Nanobody replacements against a Ramlibacter surface antigen domain-containing protein

The target was a surface antigen domain-containing protein from Ramlibacter, possibly a single domain of it.

Target sequence: MQPLAWTLLAGLGVACPLAWSQGVRSAQDTPLAMFDDEDIRLMQGAIQQALDSGQRVEWRNDKTRSRGTATPSPAATENCRNLAVENRHKSKVGNMKYQFCKVDGTWKAVS

Starting nanobody, numbered sequentially along the chain: EVQLVESGGGLVQAGGSLRLSCVASGITLENKPLAWYRQPPGNERDWVATIFLSSTHYADSVKGRFTVSRDNAKNTLYLQMNSLEPEDTATYYCWDKRNRIWGQGTLVTVSS

A model of the two together, with the target as the first chain:
Amino acid sequence: MQPLAWTLLAGLGVACPLAWSQGVRSAQDTPLAMFDDEDIRLMQGAIQQALDSGQRVEWRNDKTRSRGTATPSPAATENCRNLAVENRHKSKVGNMKYQFCKVDGTWKAVS
Amino acid sequence: EVQLVESGGGLVQAGGSLRLSCVASGITLENKPLAWYRQPPGNERDWVATIFLSSTHYADSVKGRFTVSRDNAKNTLYLQMNSLEPEDTATYYCWDKRNRIWGQGTLVTVSS
């Protein structure tokens, strides 16, 4: 009964054509989802180099307007490193954190 | 030879659930960026979900209803689909972004 007095909230002003903005966010909302094969190759290479060197590594692909960084930091366990990964695709940014441990000479993600 | 084989599709009523599987051979899925896509009848493929290491990401239309996961011991990628709606009707594909490989797809039909 009372909700009909509130139909002004659902009035013509609320029927916004900006469903496009919702659609854009709902369709592809992370850089990783937008990365092509070369972006993935560059990101994985940067991750490997950062884990091996213990230093921050950047990558860029101007064809796709993608880039990122892999930033290692010490973990509590000596054979492990924490890794902060920032990815960018056009105006979208994603941040991920991982822990890698060296097992038989190879870095493996443990979290 | 690298292959991805999807299974688990079928006919289900709205509100129901299905679990899709994607079994890989010829490659190890553990550290690969993997995705689920779907193609509704007569439409383009739409992104559904991505998994890379421990990170998961979802399209807004499926967030909270679908869950992507990976079983490294079985070399299998999963998509758990709950609270299915008729608009979820599509052929579902898994995708290995690194090797640029699609599976053959598995059809999901959701009836009202």
């Amino acid at each position: 009964m009372q909700p009909l007095a509130w139909t002004l909230l659902a009035g013509l002003g609320v029927a916004c054509p900006l469903a496009w903005s919702q659609g854009v966010r709902s369709a592809q909302d992370t850089p990783l989802a937008m990365f092509d094969d070369e972006d993935i190759r560059l990101m994985q290479g940067a991750i490997q180099q950062a884990l091996d060197s213990g230093q921050r590594v950047e990558w860029r692909n101007d064809k796709t307007r993608s880039r990122g960084t892999a930033t290692p930091s010490p973990a509590a366990t000596e054979n492990c490193r924490n890794l902060a990964v920032e990815n960018r695709h056009k105006s979208k940014v994603g941040n991920m954190k991982y822990q890698f441990c060296k097992v038989d000479g190879t870095w493996k993600a443990v979290s | 030879e690298v292959q991805l084989v999807e299974s688990g599709g079928g006919l289900v009523q709205a509100g129901g659930s299905l679990r899709l599987s994607c079994v890989a051979s010829g490659i190890t899925l553990e550290n690969k960026p993997l995705a689920w896509y779907r193609q509704p009848p007569g439409n383009e493929r739409d992104w559904v979900a991505t998994i890379f290491l421990s990170s998961t990401h979802y399209a807004d239309s499926v967030k909270g209803r679908f869950t992507v996961s990976r079983d490294n011991a079985k070399n299998t990628l999963y998509l758990q689909m709950n609270s299915l709606e008729p608009e979820d009707t599509a052929t579902y594909y898994c995708w290995d972004k690194r090797n640029r490989i699609w599976g053959q797809g598995t059809l999901v039909t959701v009836s009202s």

All structures were modeled, and the effects on binding are estimates that have not been tested by experiment.

The first trial made K97R in the binder's CDR3, which lowered the predicted affinity. The lysine had hydrogen-bonded to the backbone of target A33, whereas the arginine variant could not be placed on the target with confidence. Since the charge was preserved, the broader guanidinium group may have fitted poorly where a compact amine had served. The starting design remained the template.

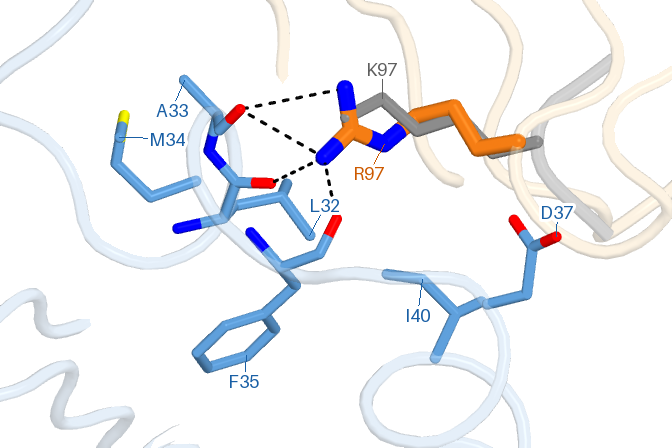
K97R near target L32, A33, F35 and I40, with the old side chain in gray, the new one in orange and target residues in blue. In every panel, a dashed line is a polar contact in that particular model; the description keeps to bonds found in a majority of the models.

Introduced into CDR1, N31D gave a greatly improved predicted affinity. Asparagine and aspartate both hydrogen-bonded to target Q44 through their backbone, so the new negative charge brought no direct contact of its own. The pose shifted, and binder W47 in the framework lost its packing against target Q28. These contacts did not explain the size of the gain. The N31D design became the template.

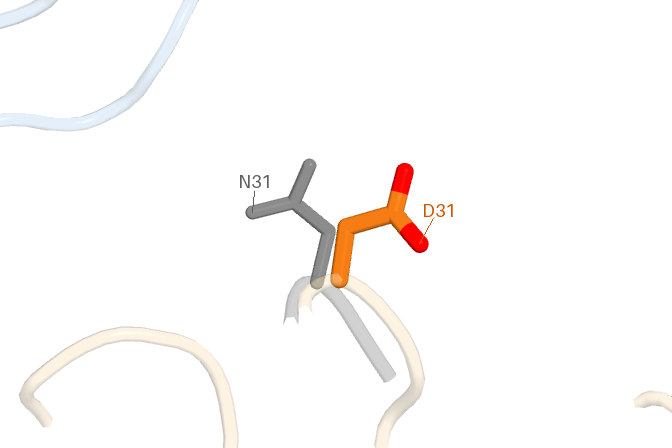
N31D in close-up, with no target residue near enough to be drawn.

When S54V was introduced in CDR2, the computed verdict was severe impairment. The serine had only grazed target Y98 and S111, yet with valine the model found no reliable binding mode. Valine removes a hydroxyl and branches right beside the backbone, which may have disturbed the shape of the loop. The template kept S54.

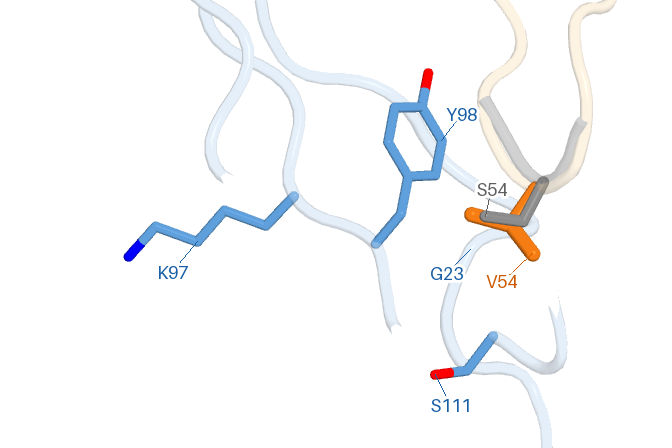
S54V with target K97, Y98 and S111.

After R98T in CDR3, the predicted affinity was much lower. The arginine had lain against I40 and R41 on a target helix and hydrogen-bonded to Q44. Threonine merely brushed those residues and D37, probably because it was too short to reach across the helix surface. Elsewhere, binder W47 regained its contact with target Q28, and binder S54 packed against target S111 and hydrogen-bonded to its backbone. Those additions did not compensate, and R98 stayed.

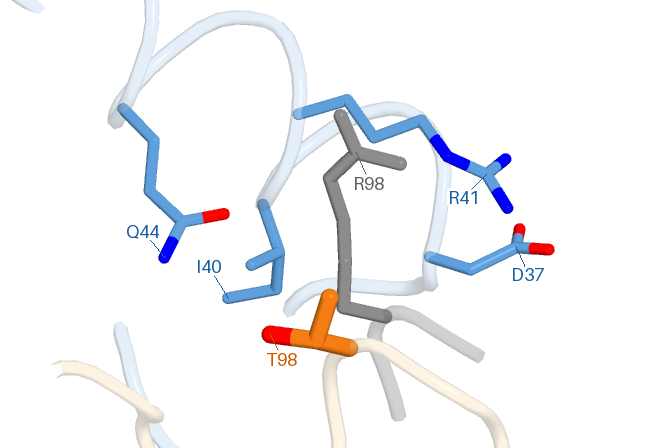
R98T with target D37, I40, R41 and Q44.

The next trial put R100N into CDR3, and it raised the predicted affinity. The arginine had formed a salt bridge with target D37 in the starting design, but in the template it only packed against that residue. Asparagine made no lasting contact with the target. Meanwhile, binder K97 traded a hydrogen bond to the backbone of target F35 for one to the backbone of L32. Removing a long, weakly engaged side chain may have let the loop settle differently, though the contacts gave no clear reason. R100N joined N31D in the template.

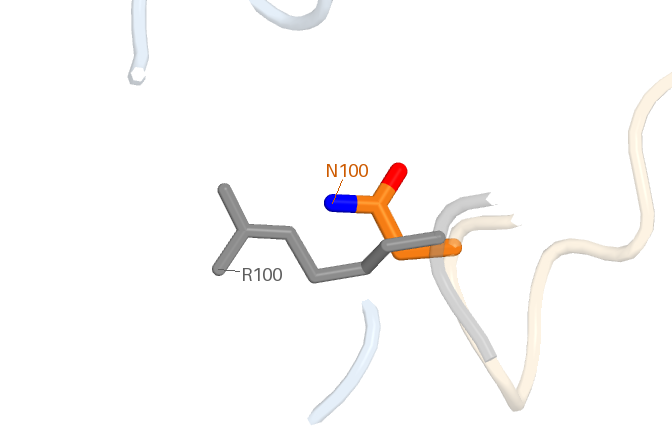
R100N in close-up, with no target residue within drawing distance.

Introduced into this updated template, S54V gave a badly compromised predicted affinity. The serine had been in marginal contact with target K97, Y98 and S111, and the valine variant again lacked a dependable pose. The repeat suggested a problem local to CDR2, one that the change in CDR3 did not relieve. The replacement was dropped.

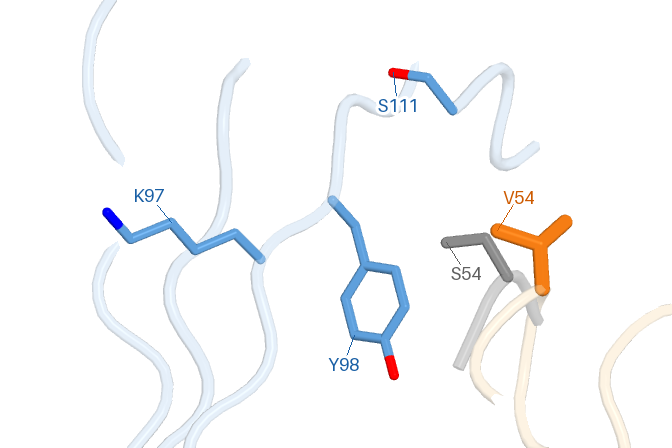
S54V beside target K97, Y98 and S111.

With H57F in CDR2, the modeled verdict was a large impairment. Histidine had rested against T30 in a target loop, and no confident complex was obtained with phenylalanine. Both side chains are flat rings, but phenylalanine is somewhat larger and has no polar nitrogens. Either difference could have mattered beside a threonine, and this single replacement could not separate them. H57 was retained.

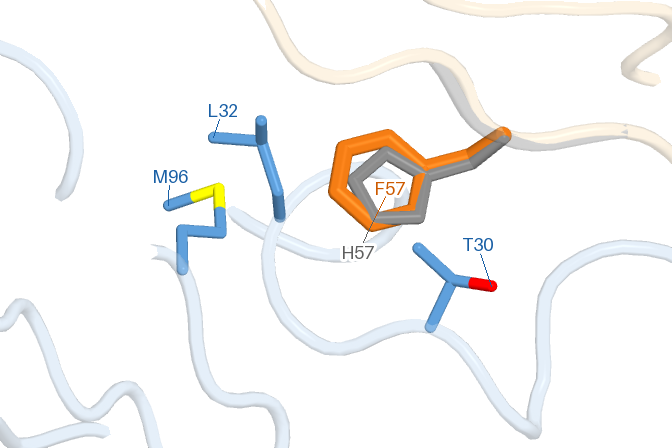
H57F with target T30, L32 and M96.

After S55F, also in CDR2, the expected affinity was far lower. The serine had packed against M96 and Y98 on a target strand and hydrogen-bonded to Y98. With phenylalanine, the binder's placement became uncertain. A bulky ring without a hydroxyl probably crowded the strand while giving up the side chain's capacity to hydrogen-bond. The template was unchanged.

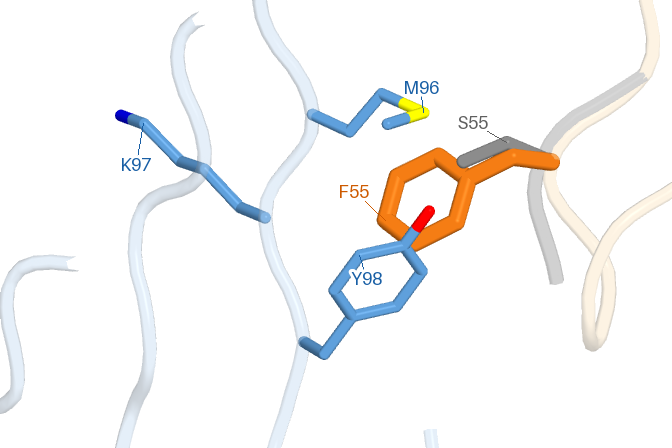
S55F with target M96, K97 and Y98.

Another trial made K97Y in the binder's CDR3, which sharply lowered the predicted affinity. In the template, the lysine hydrogen-bonded to the backbone of target L32 and A33. Tyrosine yielded no trustworthy pose. Together with K97R, this suggested that the site suited a slim, flexible chain ending in an amine, which can donate hydrogen bonds to closely spaced backbone carbonyls. The lysine stayed.

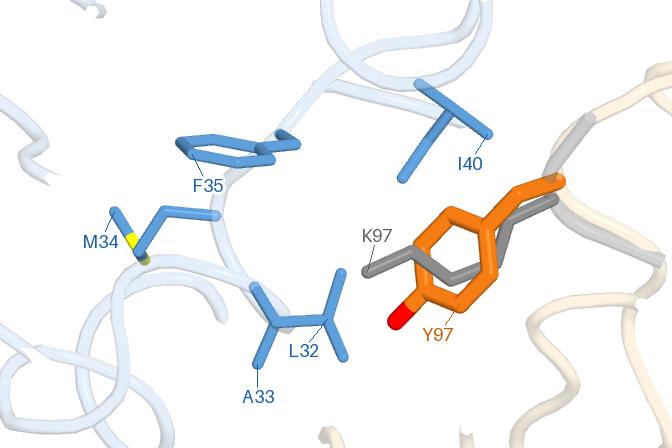
K97Y with target L32, A33, F35 and I40.

Introduced into CDR1, P33V gave an improved predicted affinity. Proline had packed against target I40 and Q44, while valine packed against L32 and I40, exchanging a polar neighbor for a hydrophobic one. Binder K97 also adjusted, gaining packing on target I40 and recovering its hydrogen bond to the F35 backbone while losing the one to L32. A better match to the hydrophobic patch was a plausible cause, as was release from proline's backbone constraint. P33V was carried forward with N31D and R100N.

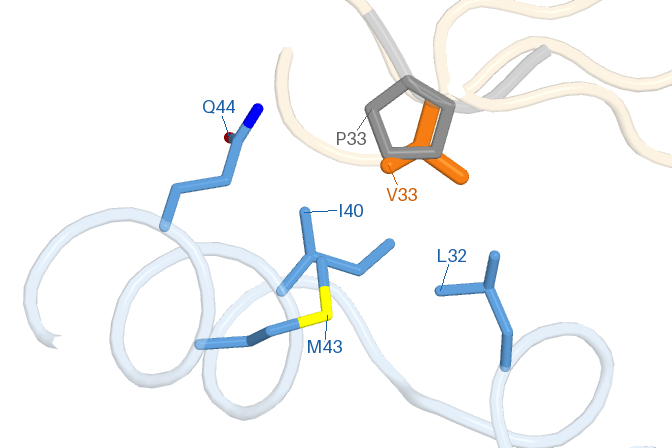
P33V with target L32, I40, M43 and Q44.

When F52L was introduced in CDR2, the predicted verdict was heavy impairment. The phenylalanine had occupied a central position, touching target L32, the helix residues M43, Q44 and I47, and Y98 on the strand. The leucine variant could not be docked convincingly. Leucine is hydrophobic too, but it probably lacked the breadth to span this surface. F52 remained in the template.

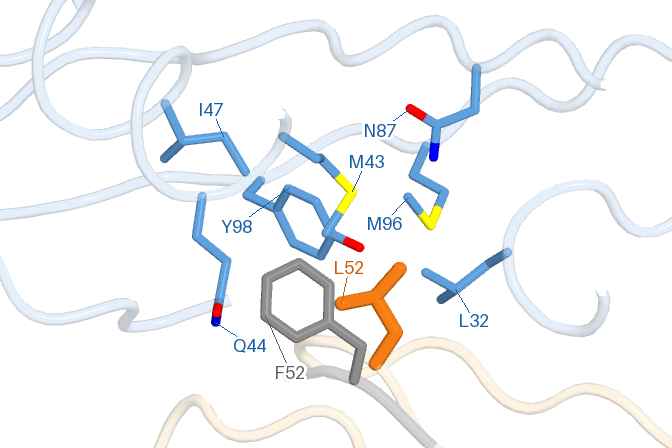
F52L with target L32, M43, Q44, I47 and Y98.

After R98E in the binder's CDR3, the computed affinity was about the same. Like arginine, glutamate packed against target I40 and hydrogen-bonded to Q44, and a backbone hydrogen bond with R41 took the place of packing on that residue. Tolerance of a charge reversal, set beside the loss with threonine, suggested that reach and a polar tip mattered more than positive charge. With no clear gain, the template kept arginine.

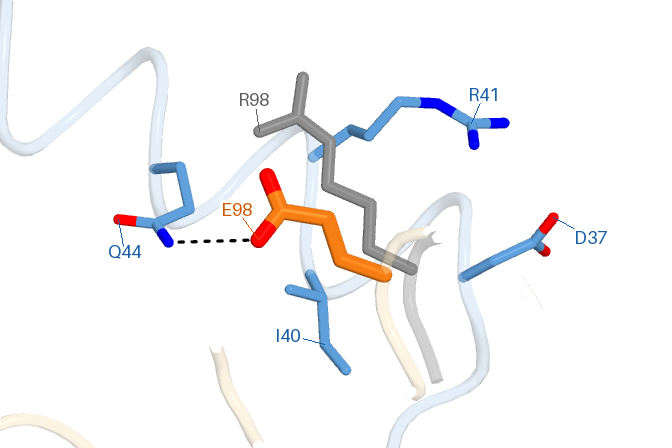
R98E with target D37, I40, R41 and Q44.

The following trial placed F52I in CDR2, and it greatly lowered the predicted affinity. The ring's packing across target L32, M43, Q44, I47 and Y98 gave way to a model with no settled pose. Isoleucine thus fared like leucine despite its different branching, strengthening the inference that hydrophobicity alone was insufficient here. It was not adopted.

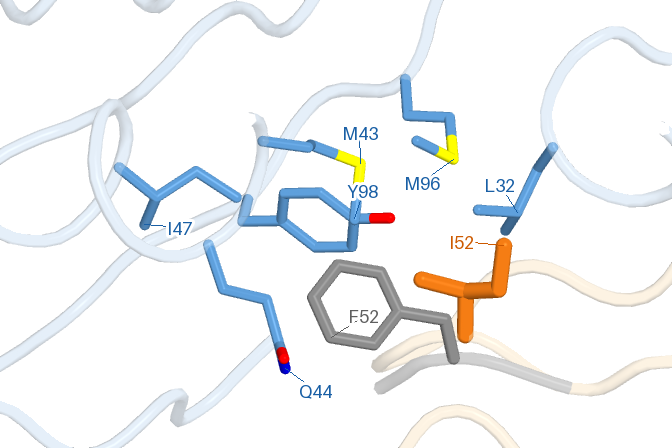
F52I with target L32, M43, I47 and Y98.

Introduced into CDR2, S54Y gave a predicted affinity that was roughly conserved. Where serine had skimmed target K97, Y98 and S111, tyrosine packed along A109, V110 and S111 and hydrogen-bonded to the backbone of A109. The added contacts brought no clear benefit, so S54 stayed. Because this much larger residue was accommodated, valine's effect was unlikely to be a matter of size, leaving its branching or lack of a hydroxyl as likelier causes.

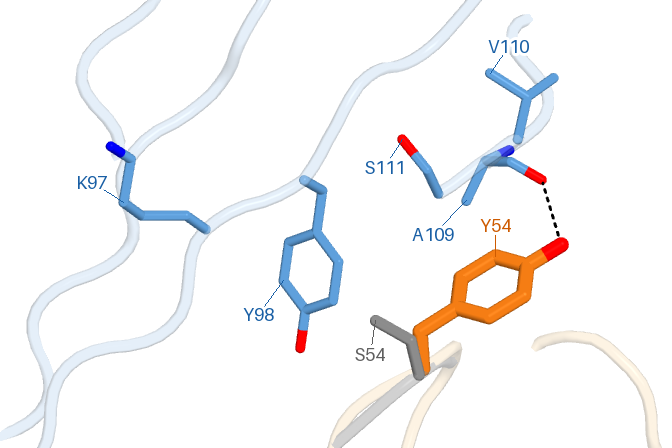
S54Y with target Y98, A109, V110 and S111.

With T50I in CDR2, the modeled verdict was essentially no change. Threonine and isoleucine both packed against target L32. Their shared branched shape appeared sufficient for that contact, with little depending on the threonine hydroxyl or on the extra hydrocarbon of isoleucine. The template retained T50.

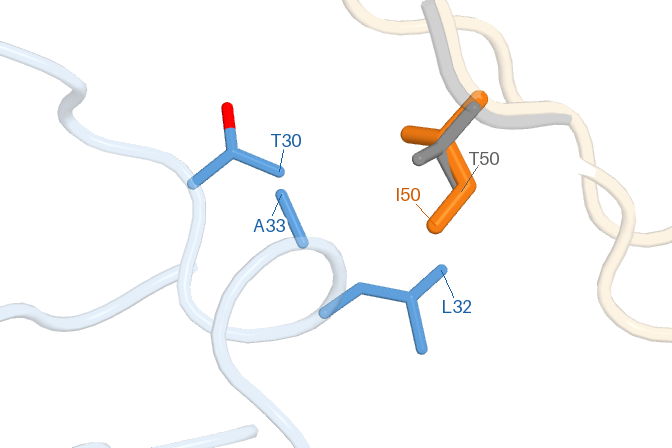
T50I with target T30, L32 and A33.

After F52Y in CDR2, the predicted affinity was about level with the template's. Tyrosine reproduced the phenylalanine's packing against target L32, M43, Q44, I47 and Y98, and its hydroxyl added no hydrogen bond to the target. Seen alongside the leucine and isoleucine variants, this pointed to the aromatic ring as the important feature. The template kept phenylalanine.

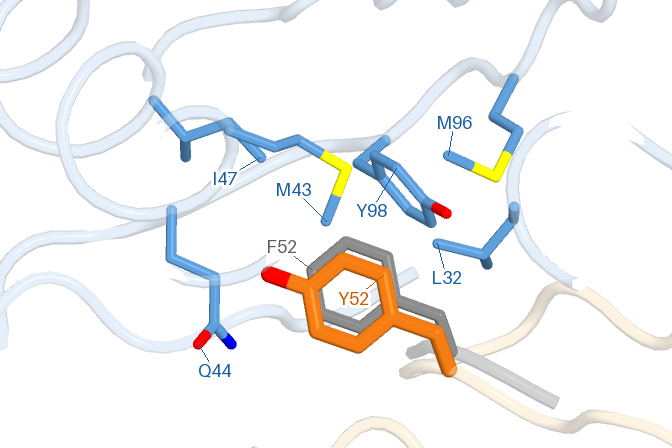
F52Y with target L32, M43, Q44, I47 and Y98.

A further trial made L53F in CDR2, which left the expected affinity nearly unchanged. Both leucine and phenylalanine packed against Y98, F100 and A109 on the target's strands, and binder F52 gained a backbone hydrogen bond with target Y98. The patch evidently had room for a ring, but leucine seemed to cover it adequately already. L53 stayed.

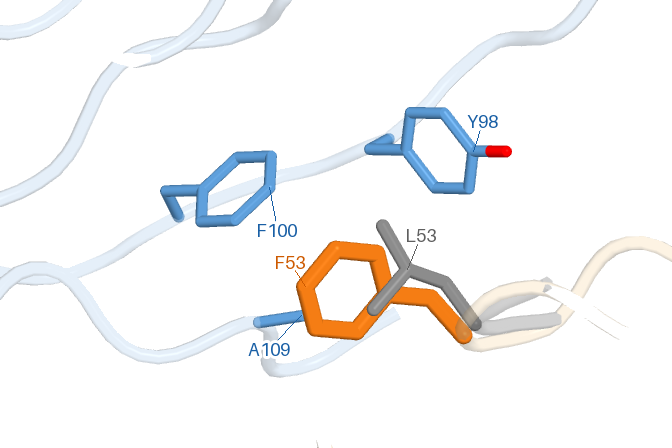
L53F with target Y98, F100 and A109.

Introduced at the same position, L53T gave a severely compromised predicted affinity. Leucine's packing against target Y98, F100 and A109 could not be followed into the variant, whose pose was unreliable. Threonine is shorter, more polar and branched next to the backbone, so it probably could not cover this largely aromatic patch. The replacement was set aside.

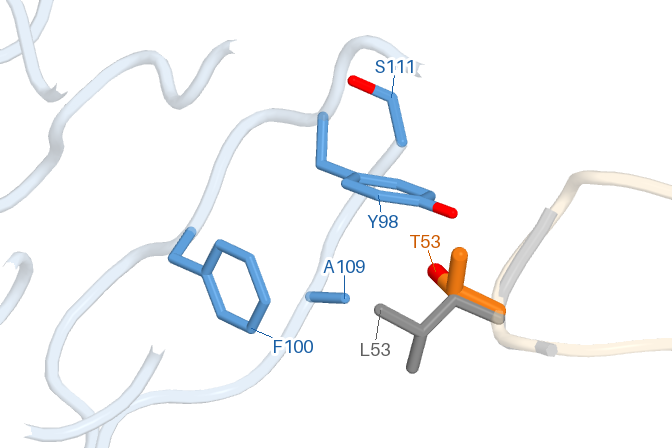
L53T with target Y98, F100, A109 and S111.

When L53H was introduced, the computed verdict was little or no change. Histidine packed against target Y98, F100 and A109 just as leucine had. Since this polar ring was tolerated, threonine's shortcoming was more likely its length or shape than its polarity. The template again kept leucine.

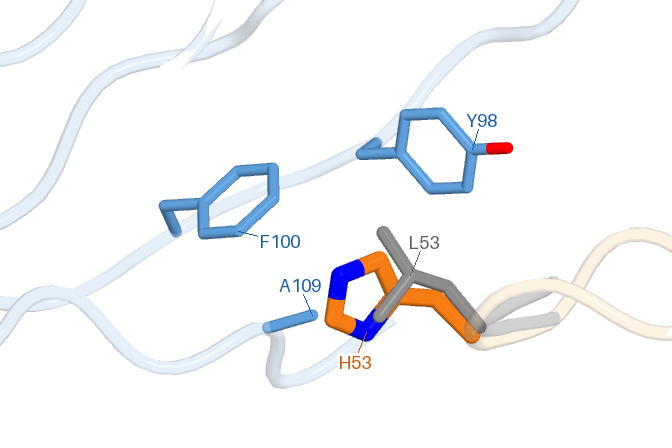
L53H with target Y98, F100 and A109.

The best design overall carried N31D, P33V and R100N. Its modeled interface was confident, and it was predicted to bind far better than the starting nanobody.

Final sequence: EVQLVESGGGLVQAGGSLRLSCVASGITLEDKVLAWYRQPPGNERDWVATIFLSSTHYADSVKGRFTVSRDNAKNTLYLQMNSLEPEDTATYYCWDKRNNIWGQGTLVTVSS

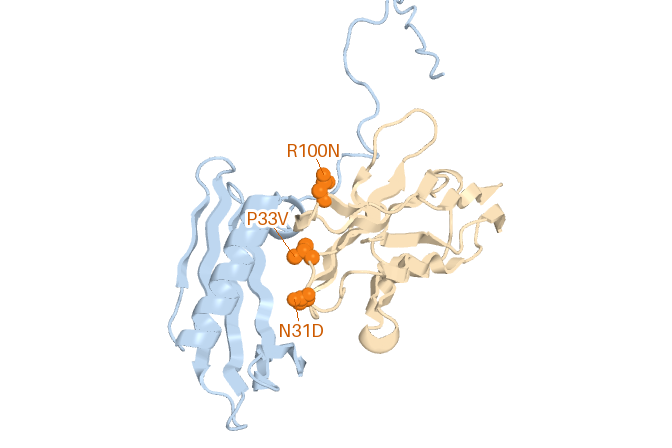
The whole final complex, with the target in pale blue, the binder in pale orange and the side chains that differ from the start as orange spheres.

For this target, the predictions favored an aromatic ring, phenylalanine or tyrosine, at binder position 52, spanning target L32, M43, Q44, I47 and Y98. Beside it, position 53 needed enough bulk to cover target Y98, F100 and A109, which leucine, phenylalanine and histidine all supplied. Binder S55 against target M96 and Y98, and binder H57 against target T30, were best left in place, although only phenylalanine was tried at each. Valine at binder position 33 suited the hydrophobic patch of target L32 and I40, and position 50 accepted threonine or isoleucine against L32.

On the polar side, the models favored lysine at binder position 97 for the backbone around target A33 and F35, and a long side chain of either charge at position 98 to reach target I40 and Q44. Aspartate at binder position 31 and asparagine at 100 were preferred for reasons the contacts left unclear. The binder replacements to avoid, on these predictions, were leucine or isoleucine at 52, threonine at 53 or 98, valine at 54, phenylalanine at 55 or 57, and arginine or tyrosine at 97.